Q: The target is a polymerase nucleotidyl transferase domain-containing protein, with this sequence: MITQKQINEVVEVIVSKFKPEKIILFGSYASGTPTEESDLDLLVIKDSDVPSRLQNREVRKVTSGLKIPIDVIVKTKNDFEKYKDIVGTIIYPANKFGRVVYESR

The starting design is a 75-residue minibinder: SKKREEKNRKFAYFLNEKGEDALKKKFGKISPKLRQKFLKYINRVVDDSELENMSDEELKKKAEKEIKKFIKKLQ

In silico complex, binder last:
Amino acid sequence: MITQKQINEVVEVIVSKFKPEKIILFGSYASGTPTEESDLDLLVIKDSDVPSRLQNREVRKVTSGLKIPIDVIVKTKNDFEKYKDIVGTIIYPANKFGRVVYESR
Amino acid sequence: SKKREEKNRKFAYFLNEKGEDALKKKFGKISPKLRQKFLKYINRVVDDSELENMSDEELKKKAEKEIKKFIKKLQ
Repeated sequence: MITQKQINEVVEVIVSKFKPEKIILFGSYASGTPTEESDLDLLVIKDSDVPSRLQNREVRKVTSGLKIPIDVIVKTKNDFEKYKDIVGTIIYPANKFGRVVYESR
Repeated sequence: SKKREEKNRKFAYFLNEKGEDALKKKFGKISPKLRQKFLKYINRVVDDSELENMSDEELKKKAEKEIKKFIKKLQ
């Protein structure tokens, strides 16, 4: 199972190399119900003109050496604000039931 | 763009509609874990798709096809 120390390590790597505005931990690790098969679910909010798919790829590259099973979704700040209250999106449960683990000043 | 955003919204709507129907038919009730897996799938499909020049009918057909793929992967 992924430990809090490992979660902190992942967050630090993403922050240092990707410089996002916010990171939200969601899913089973946020709800306290992880299994041995659970991925670490992270929503990474980065203000950028770069398409989300390419940003997802970049974040996966910077975290690949950590050998932690991570499922990362990257969204722009505009998309986060627009969809955080829209039930049929992954952003809604990530925002409502997730835990903010990083926020820039 | 506004056009891409509109197409993304319509496509996500069709995916949710078709997906909710299919999941309820197969499992009766959509568990929170299954719903998260489903919403993550929708997010990936919308992000990966070039939708800007598709008609509403093309979006609907694509959504149906993608939901069938998702259901197959659950087995």

Where do the two meet?

A: The binder's second helix lies across a nonpolar patch made of target F26, I90 and P93, with target D41, D71 and K75 offering charges nearby. Its first helix reaches target K82 and the loop around target G88, and its third approaches target R53. All structures and binding effects here are computed rather than measured, and may be mistaken.

Q: Each candidate alters the binder and is compared with the running best. What does R35→W do in the second helix?

A: It ranks far lower than the start. R35 has no steady contact with the target, yet with tryptophan the binder cannot be placed with confidence. The contacts don't explain this.

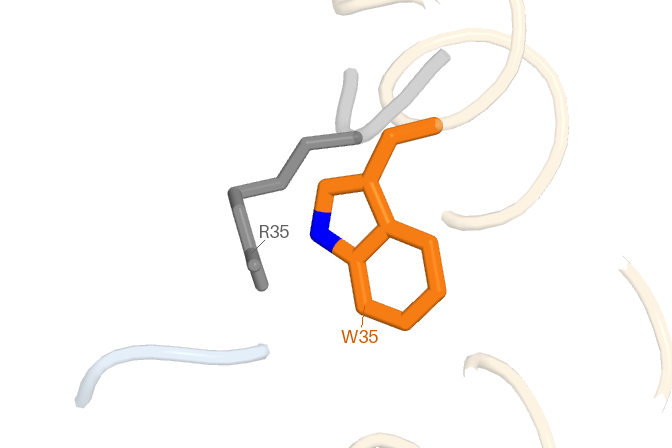
R35→W, with the old side chain gray and the new one orange; target residues, blue in close-ups, are too distant to appear here. Dashes in these pictures mark polar contacts in a single prediction; the discussion ignores those that don't recur across predictions.

Q: And L39→S, a turn along that helix?

A: This comes out far behind in the prediction. L39 rests against target G88, T89, I90 and P93, and the serine version has no reliable pose. A small polar side chain probably cannot fill this largely nonpolar spot.

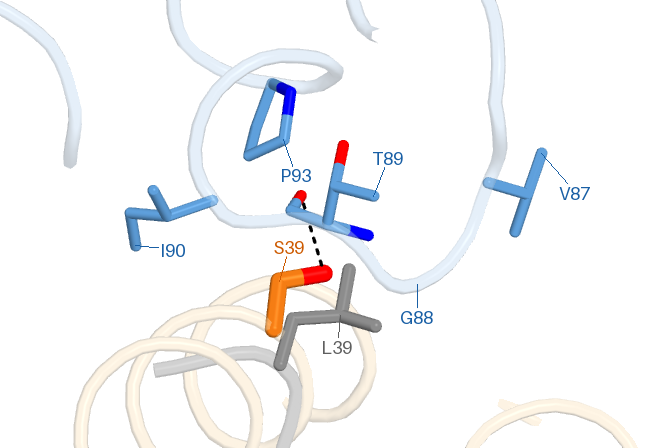
L39→S beside target V87, G88, T89, I90 and P93.

Q: What about Q36→I, also in the second helix?

A: It is predicted to boost binding and becomes the running best. Glutamine touches target F26 and hydrogen-bonds to target D41. Isoleucine gives up that bond but lies against both F26 and P93 of the target, suggesting that nonpolar contact is worth more here. Elsewhere, binder D47 loses its salt bridge to target K75, and binder R9 nears the like-charged target K82.

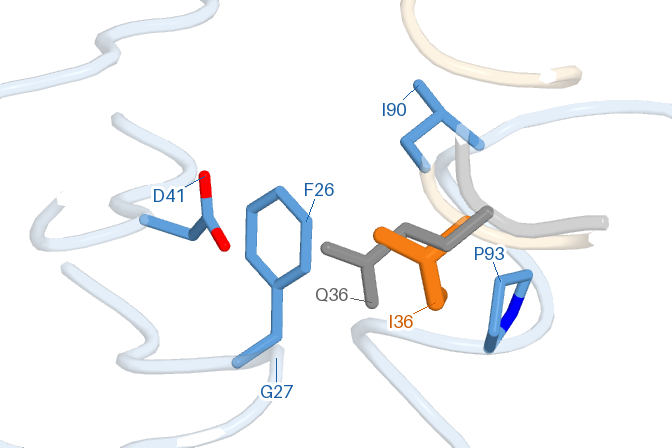
Q36→I with target F26, D41, I90 and P93.

Q: How does N8→V fare in the first helix?

A: It ranks higher and is carried forward with I36. N8 has no steady partner, whereas valine meets the ring of target Y83, a natural match for a nonpolar side chain. The pose shifts: binder E5 settles against target K82 and Y83, binder R9 hydrogen-bonds to the backbone of K82, and binder N16 leaves target G88. The gain may reflect this whole rearrangement.

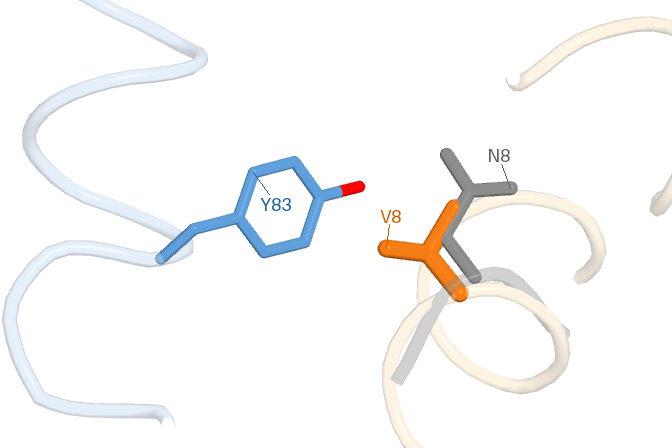
N8→V next to target Y83, with the old binder laid onto the new pose.

Q: Back in the second helix, what happens with N43→G?

A: It is predicted to diminish binding sharply. N43 sits against target I73 and I90 and hydrogen-bonds to target K75; with glycine, no dependable pose emerges. Losing the side chain removes those contacts, and glycine's flexibility may also loosen the helix.

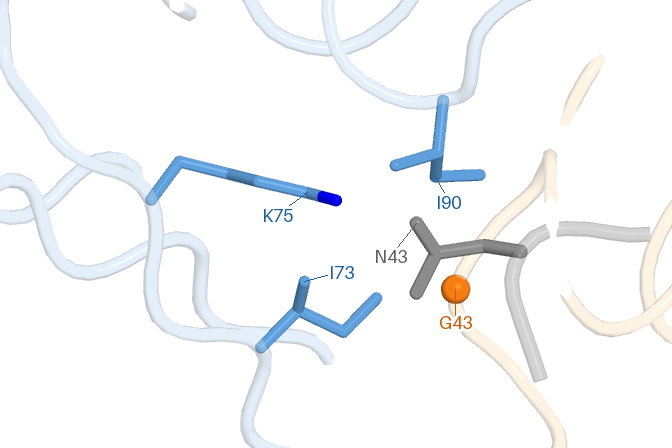
N43→G with target I73, K75 and I90.

Q: And K33→Y, earlier in that helix?

A: It ranks about level, so K33 stays. The lysine only grazes target T35 and S38, and tyrosine finds no lasting contact, leaving little to lose or gain.

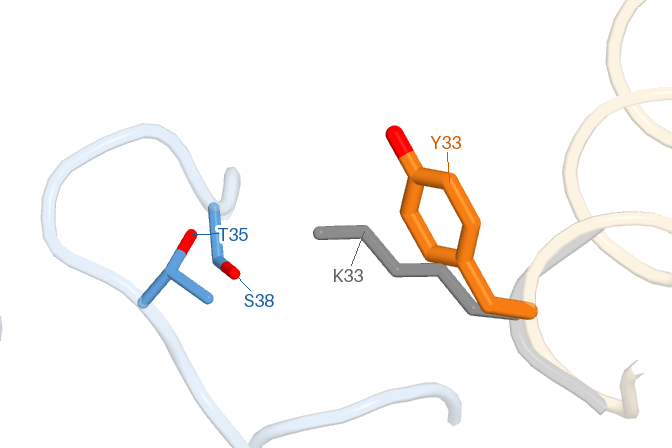
K33→Y near target T35 and S38.

Q: What does S1→N do at the start of the chain?

A: The prediction hardly moves, and S1 is kept. Either residue merely brushes target K82. A salt bridge that binder D47 makes with target R53 in the running best disappears, at no evident cost.

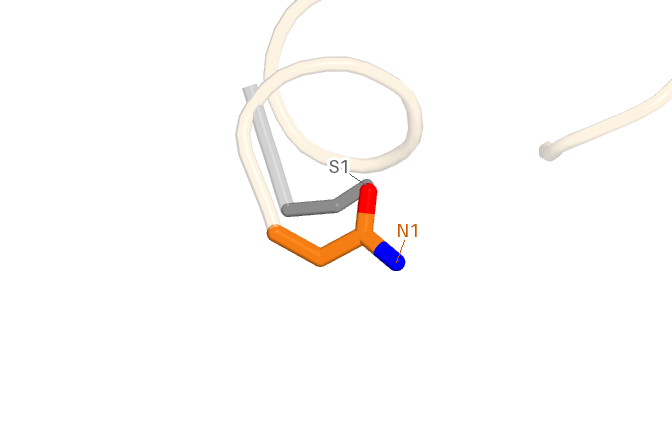
S1→N, with no target residue near enough to draw.

Q: How about E5→M in the first helix?

A: That candidate ranks far lower. Methionine keeps glutamate's contacts with target K82 and Y83 and adds target I86, but binder R9 loses its hydrogen bond to the K82 backbone. That bond, or an acidic group near the target's lysine, may matter more than extra nonpolar contact.

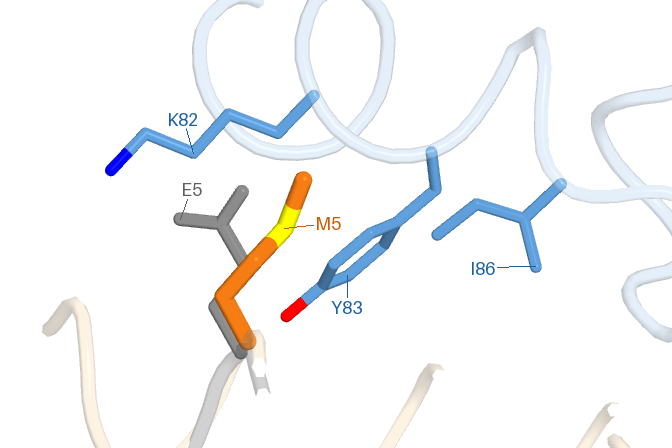
E5→M beside target K82, Y83 and I86.

Q: What comes of D48→S in the third helix?

A: It comes out behind in the prediction. In the running best, D48 lies near target D79, and serine removes that like-charge pairing without finding a partner. However, the pose shifts. Binder E5 and V8 come off target Y83, E5 trades close packing on target K82 for a salt bridge, and binder N16 returns to target G88. Losing Y83 plausibly outweighs the relief.

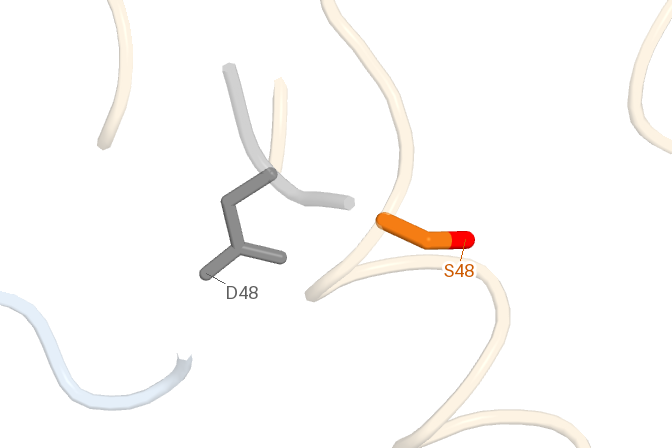
D48→S, with the old binder laid onto the new pose and no target residue in range.

Q: And N16→H in the first helix?

A: It is predicted to diminish binding greatly. N16 just skims target V87, while the larger histidine presses on target G88 in a shifted pose. Binder E5 and V8 lose their packing, including on target Y83. Although binder D47 now packs against target R53, binder R4 and R44 approach the like charges of target R53 and R60. One new local contact seems to come at the expense of the wider fit.

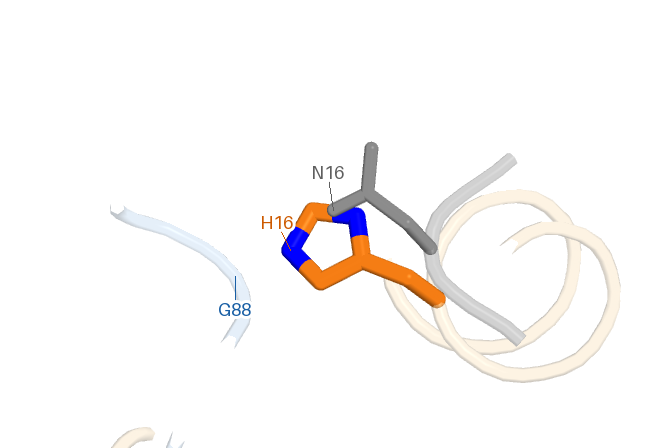
N16→H by target G88, with the old binder overlaid on the new pose.

Q: What about A12→F, a turn earlier?

A: It ranks lower. Alanine fits against target G88, where the lack of a side chain allows a close approach. Phenylalanine also reaches target I86 and T89, and binder R9 and N16 gain polar links to target D85 and V87. But binder I36 loses target F26 and binder L39 loses T89, so the bulk may disturb the second helix's seating.

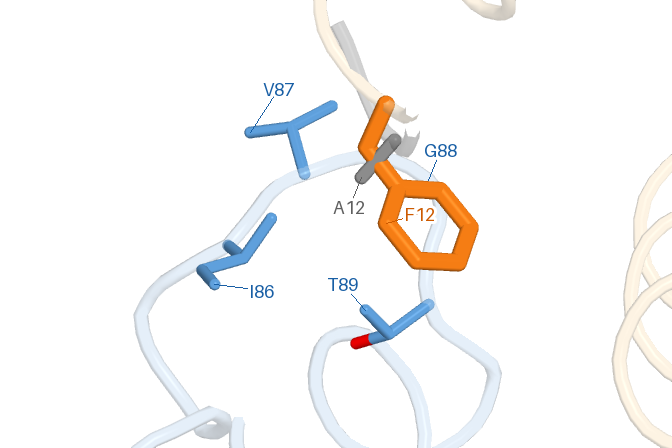
A12→F with target I86, V87, G88 and T89.

Q: And A12→G at the same position?

A: Glycine comes out far behind in the prediction. The contact with target G88 vanishes, the pose shifts, and binder E5 and V8 no longer rest on target Y83. Alanine's methyl group probably helps both to seat the helix and to keep it helical.

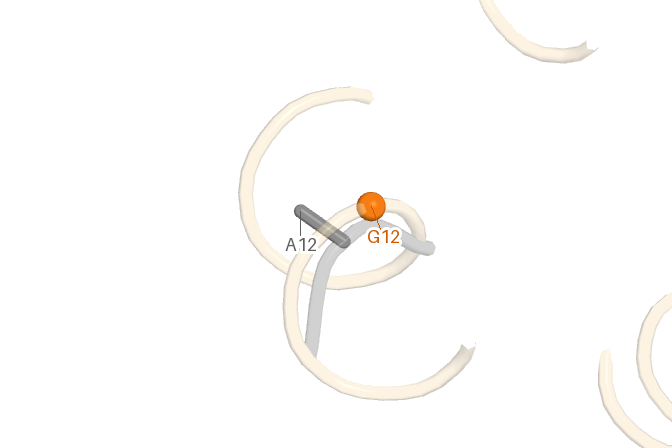
A12→G, with the old binder overlaid on the new pose and no target residue close enough to show.

Q: How does L15→I do, still in the first helix?

A: It comes out ahead in the prediction and joins V8 and I36 in the running best. Leucine scarcely reaches target G88, whereas isoleucine packs against it, with no other contacts changing. Branching closer to the backbone seems to put nonpolar bulk where the target's loop can meet it.

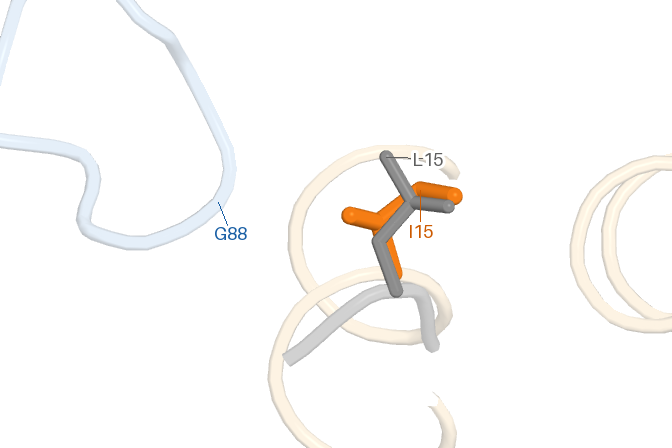
L15→I beside target G88.

Q: What does N43→D do in the second helix?

A: It ranks about the same, so N43 remains. Aspartate keeps the contacts with target I73 and I90 and turns the hydrogen bond to target K75 into a salt bridge. A polar side chain of this size appears sufficient, charged or not.

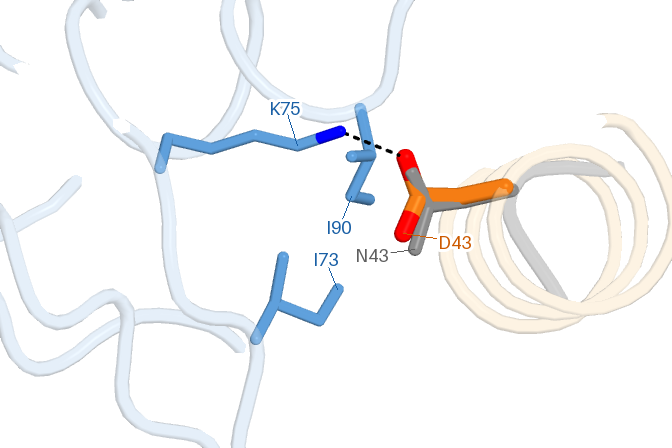
N43→D among target I73, K75 and I90.

Q: And the same swap in the first helix, N16→D?

A: Predicted binding is essentially unchanged, and N16 stays. Asparagine now leans on target V87, and aspartate does likewise. Together with the histidine result, this suggests that size and shape count for more here than a negative charge.

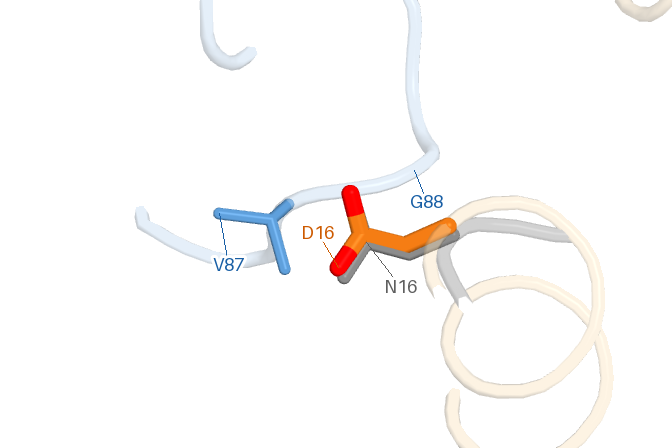
N16→D near target V87 and G88.

Q: What about L39→I in the second helix?

A: It ranks far lower. Isoleucine keeps leucine's contacts with target G88, T89 and I90 but misses target P93. Binder I15 also comes off G88, and binder K40 off I90, while binder I36 picks up target G27 and binder D47 switches from target R53 to K75. The site seems to need leucine's shape and reach as well as its nonpolar character.

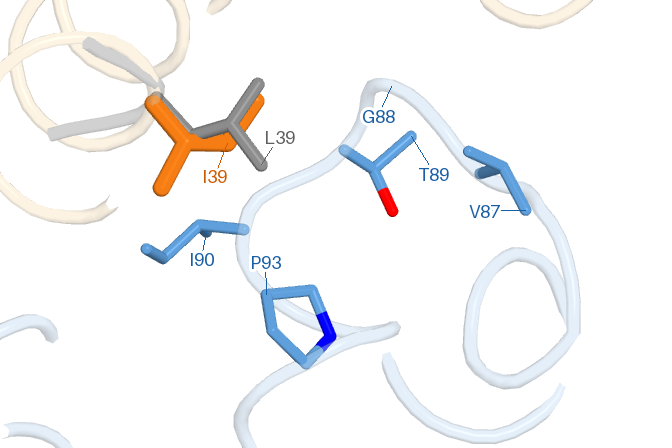
L39→I with target V87, G88, T89, I90 and P93.

Q: How does R4→K fare in the first helix?

A: It comes out about even in the prediction and is not kept. Both side chains are positive and make only glancing contact with target Y83.

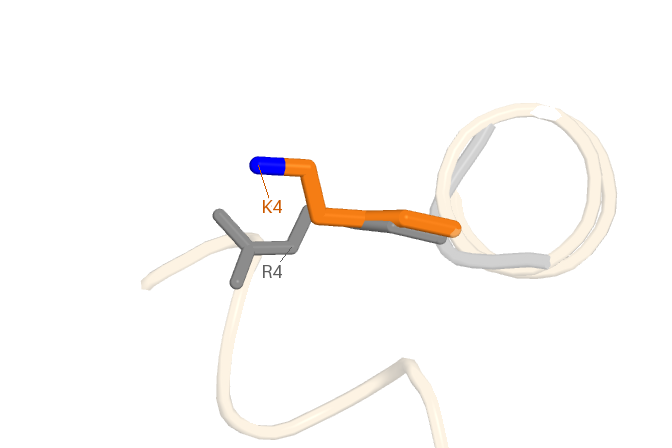
R4→K, with no target residue within drawing distance.

Q: And A12→Q in that helix?

A: This change is predicted to diminish binding substantially. Glutamine gives up alanine's fit on target G88 and only grazes target Y83 and T89. Binder E5 loses Y83, and binder R9 loses target K82 and I86. New hydrogen bonds from binder N16 and K33 to the target's backbone do not compensate. A long polar side chain seems poorly suited to this close approach.

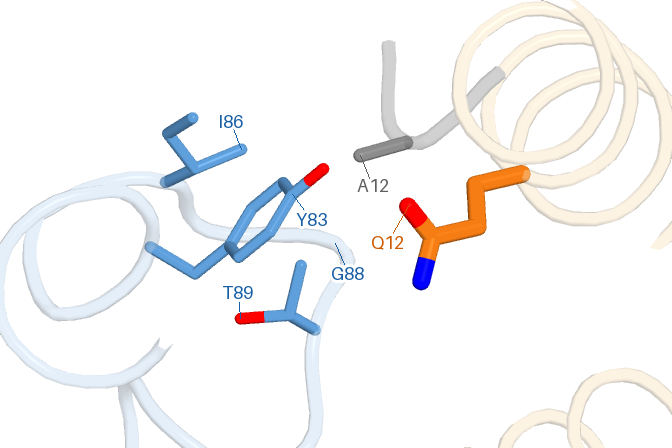
A12→Q beside target Y83, I86, G88 and T89.

Q: What happens with E5→D in the first helix?

A: It ranks roughly level, so E5 is retained. The shorter aspartate exchanges packing on target K82 and Y83 for a hydrogen bond to Y83. Given methionine's result, acidic character may matter more here than length.

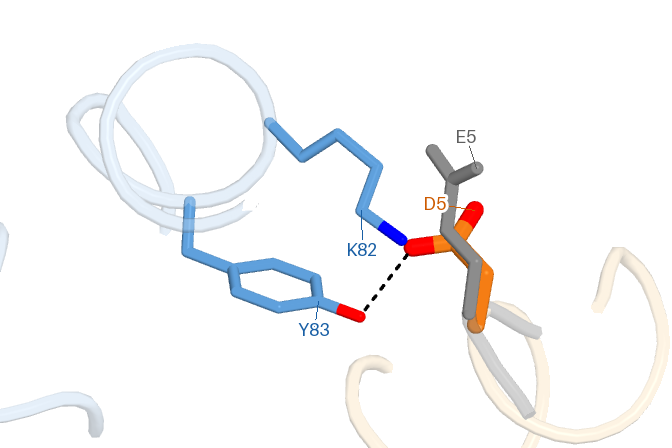
E5→D with target K82 and Y83.

Q: Which design is best overall?

A: The one carrying N8→V/L15→I/Q36→I, which ranks far higher than the start and has a confidently predicted interface. Its sequence is: SKKREEKVRKFAYFINEKGEDALKKKFGKISPKLRIKFLKYINRVVDDSELENMSDEELKKKAEKEIKKFIKKLQ

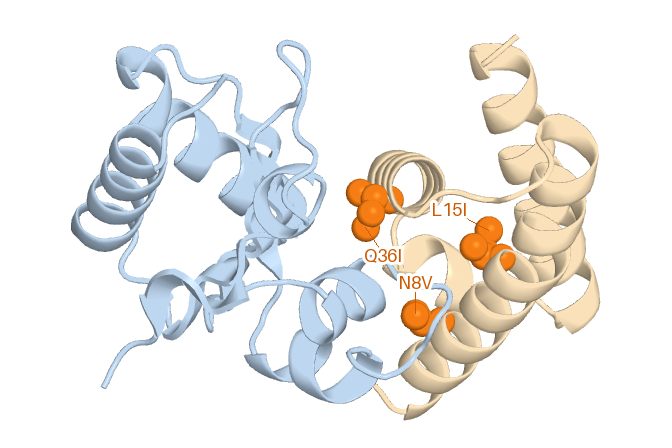
The whole final complex, with the target pale blue, the binder pale orange and the side chains that differ from the start as orange spheres.

Q: So what does this target want from a binder?

A: The predictions favor closely fitted nonpolar side chains flanked by polar ones. On the binder's second helix, that means isoleucine at 36 against target F26 and P93, and leucine at 39 against target G88, T89, I90 and P93. Position 43 suits asparagine or aspartate facing target K75. Binder K40 forms salt bridges with target D41 and D71, though no candidate tests it.

On the first helix, they favor an acidic residue at 5 and valine at 8 by target Y83, alanine at 12 and isoleucine at 15 against target G88, and asparagine or aspartate at 16 by target V87. Binder positions 1, 4 and 33 tolerate the changes tried.

The predictions disfavor glycine at binder 12 or 43, larger residues at 12, histidine at 16, methionine at 5, and serine or isoleucine at 39. They also favor keeping binder R35 and D48, although neither has an obviously helpful contact. An added contact is a poor guide when the binder loses its hold on target Y83 or F26 in exchange.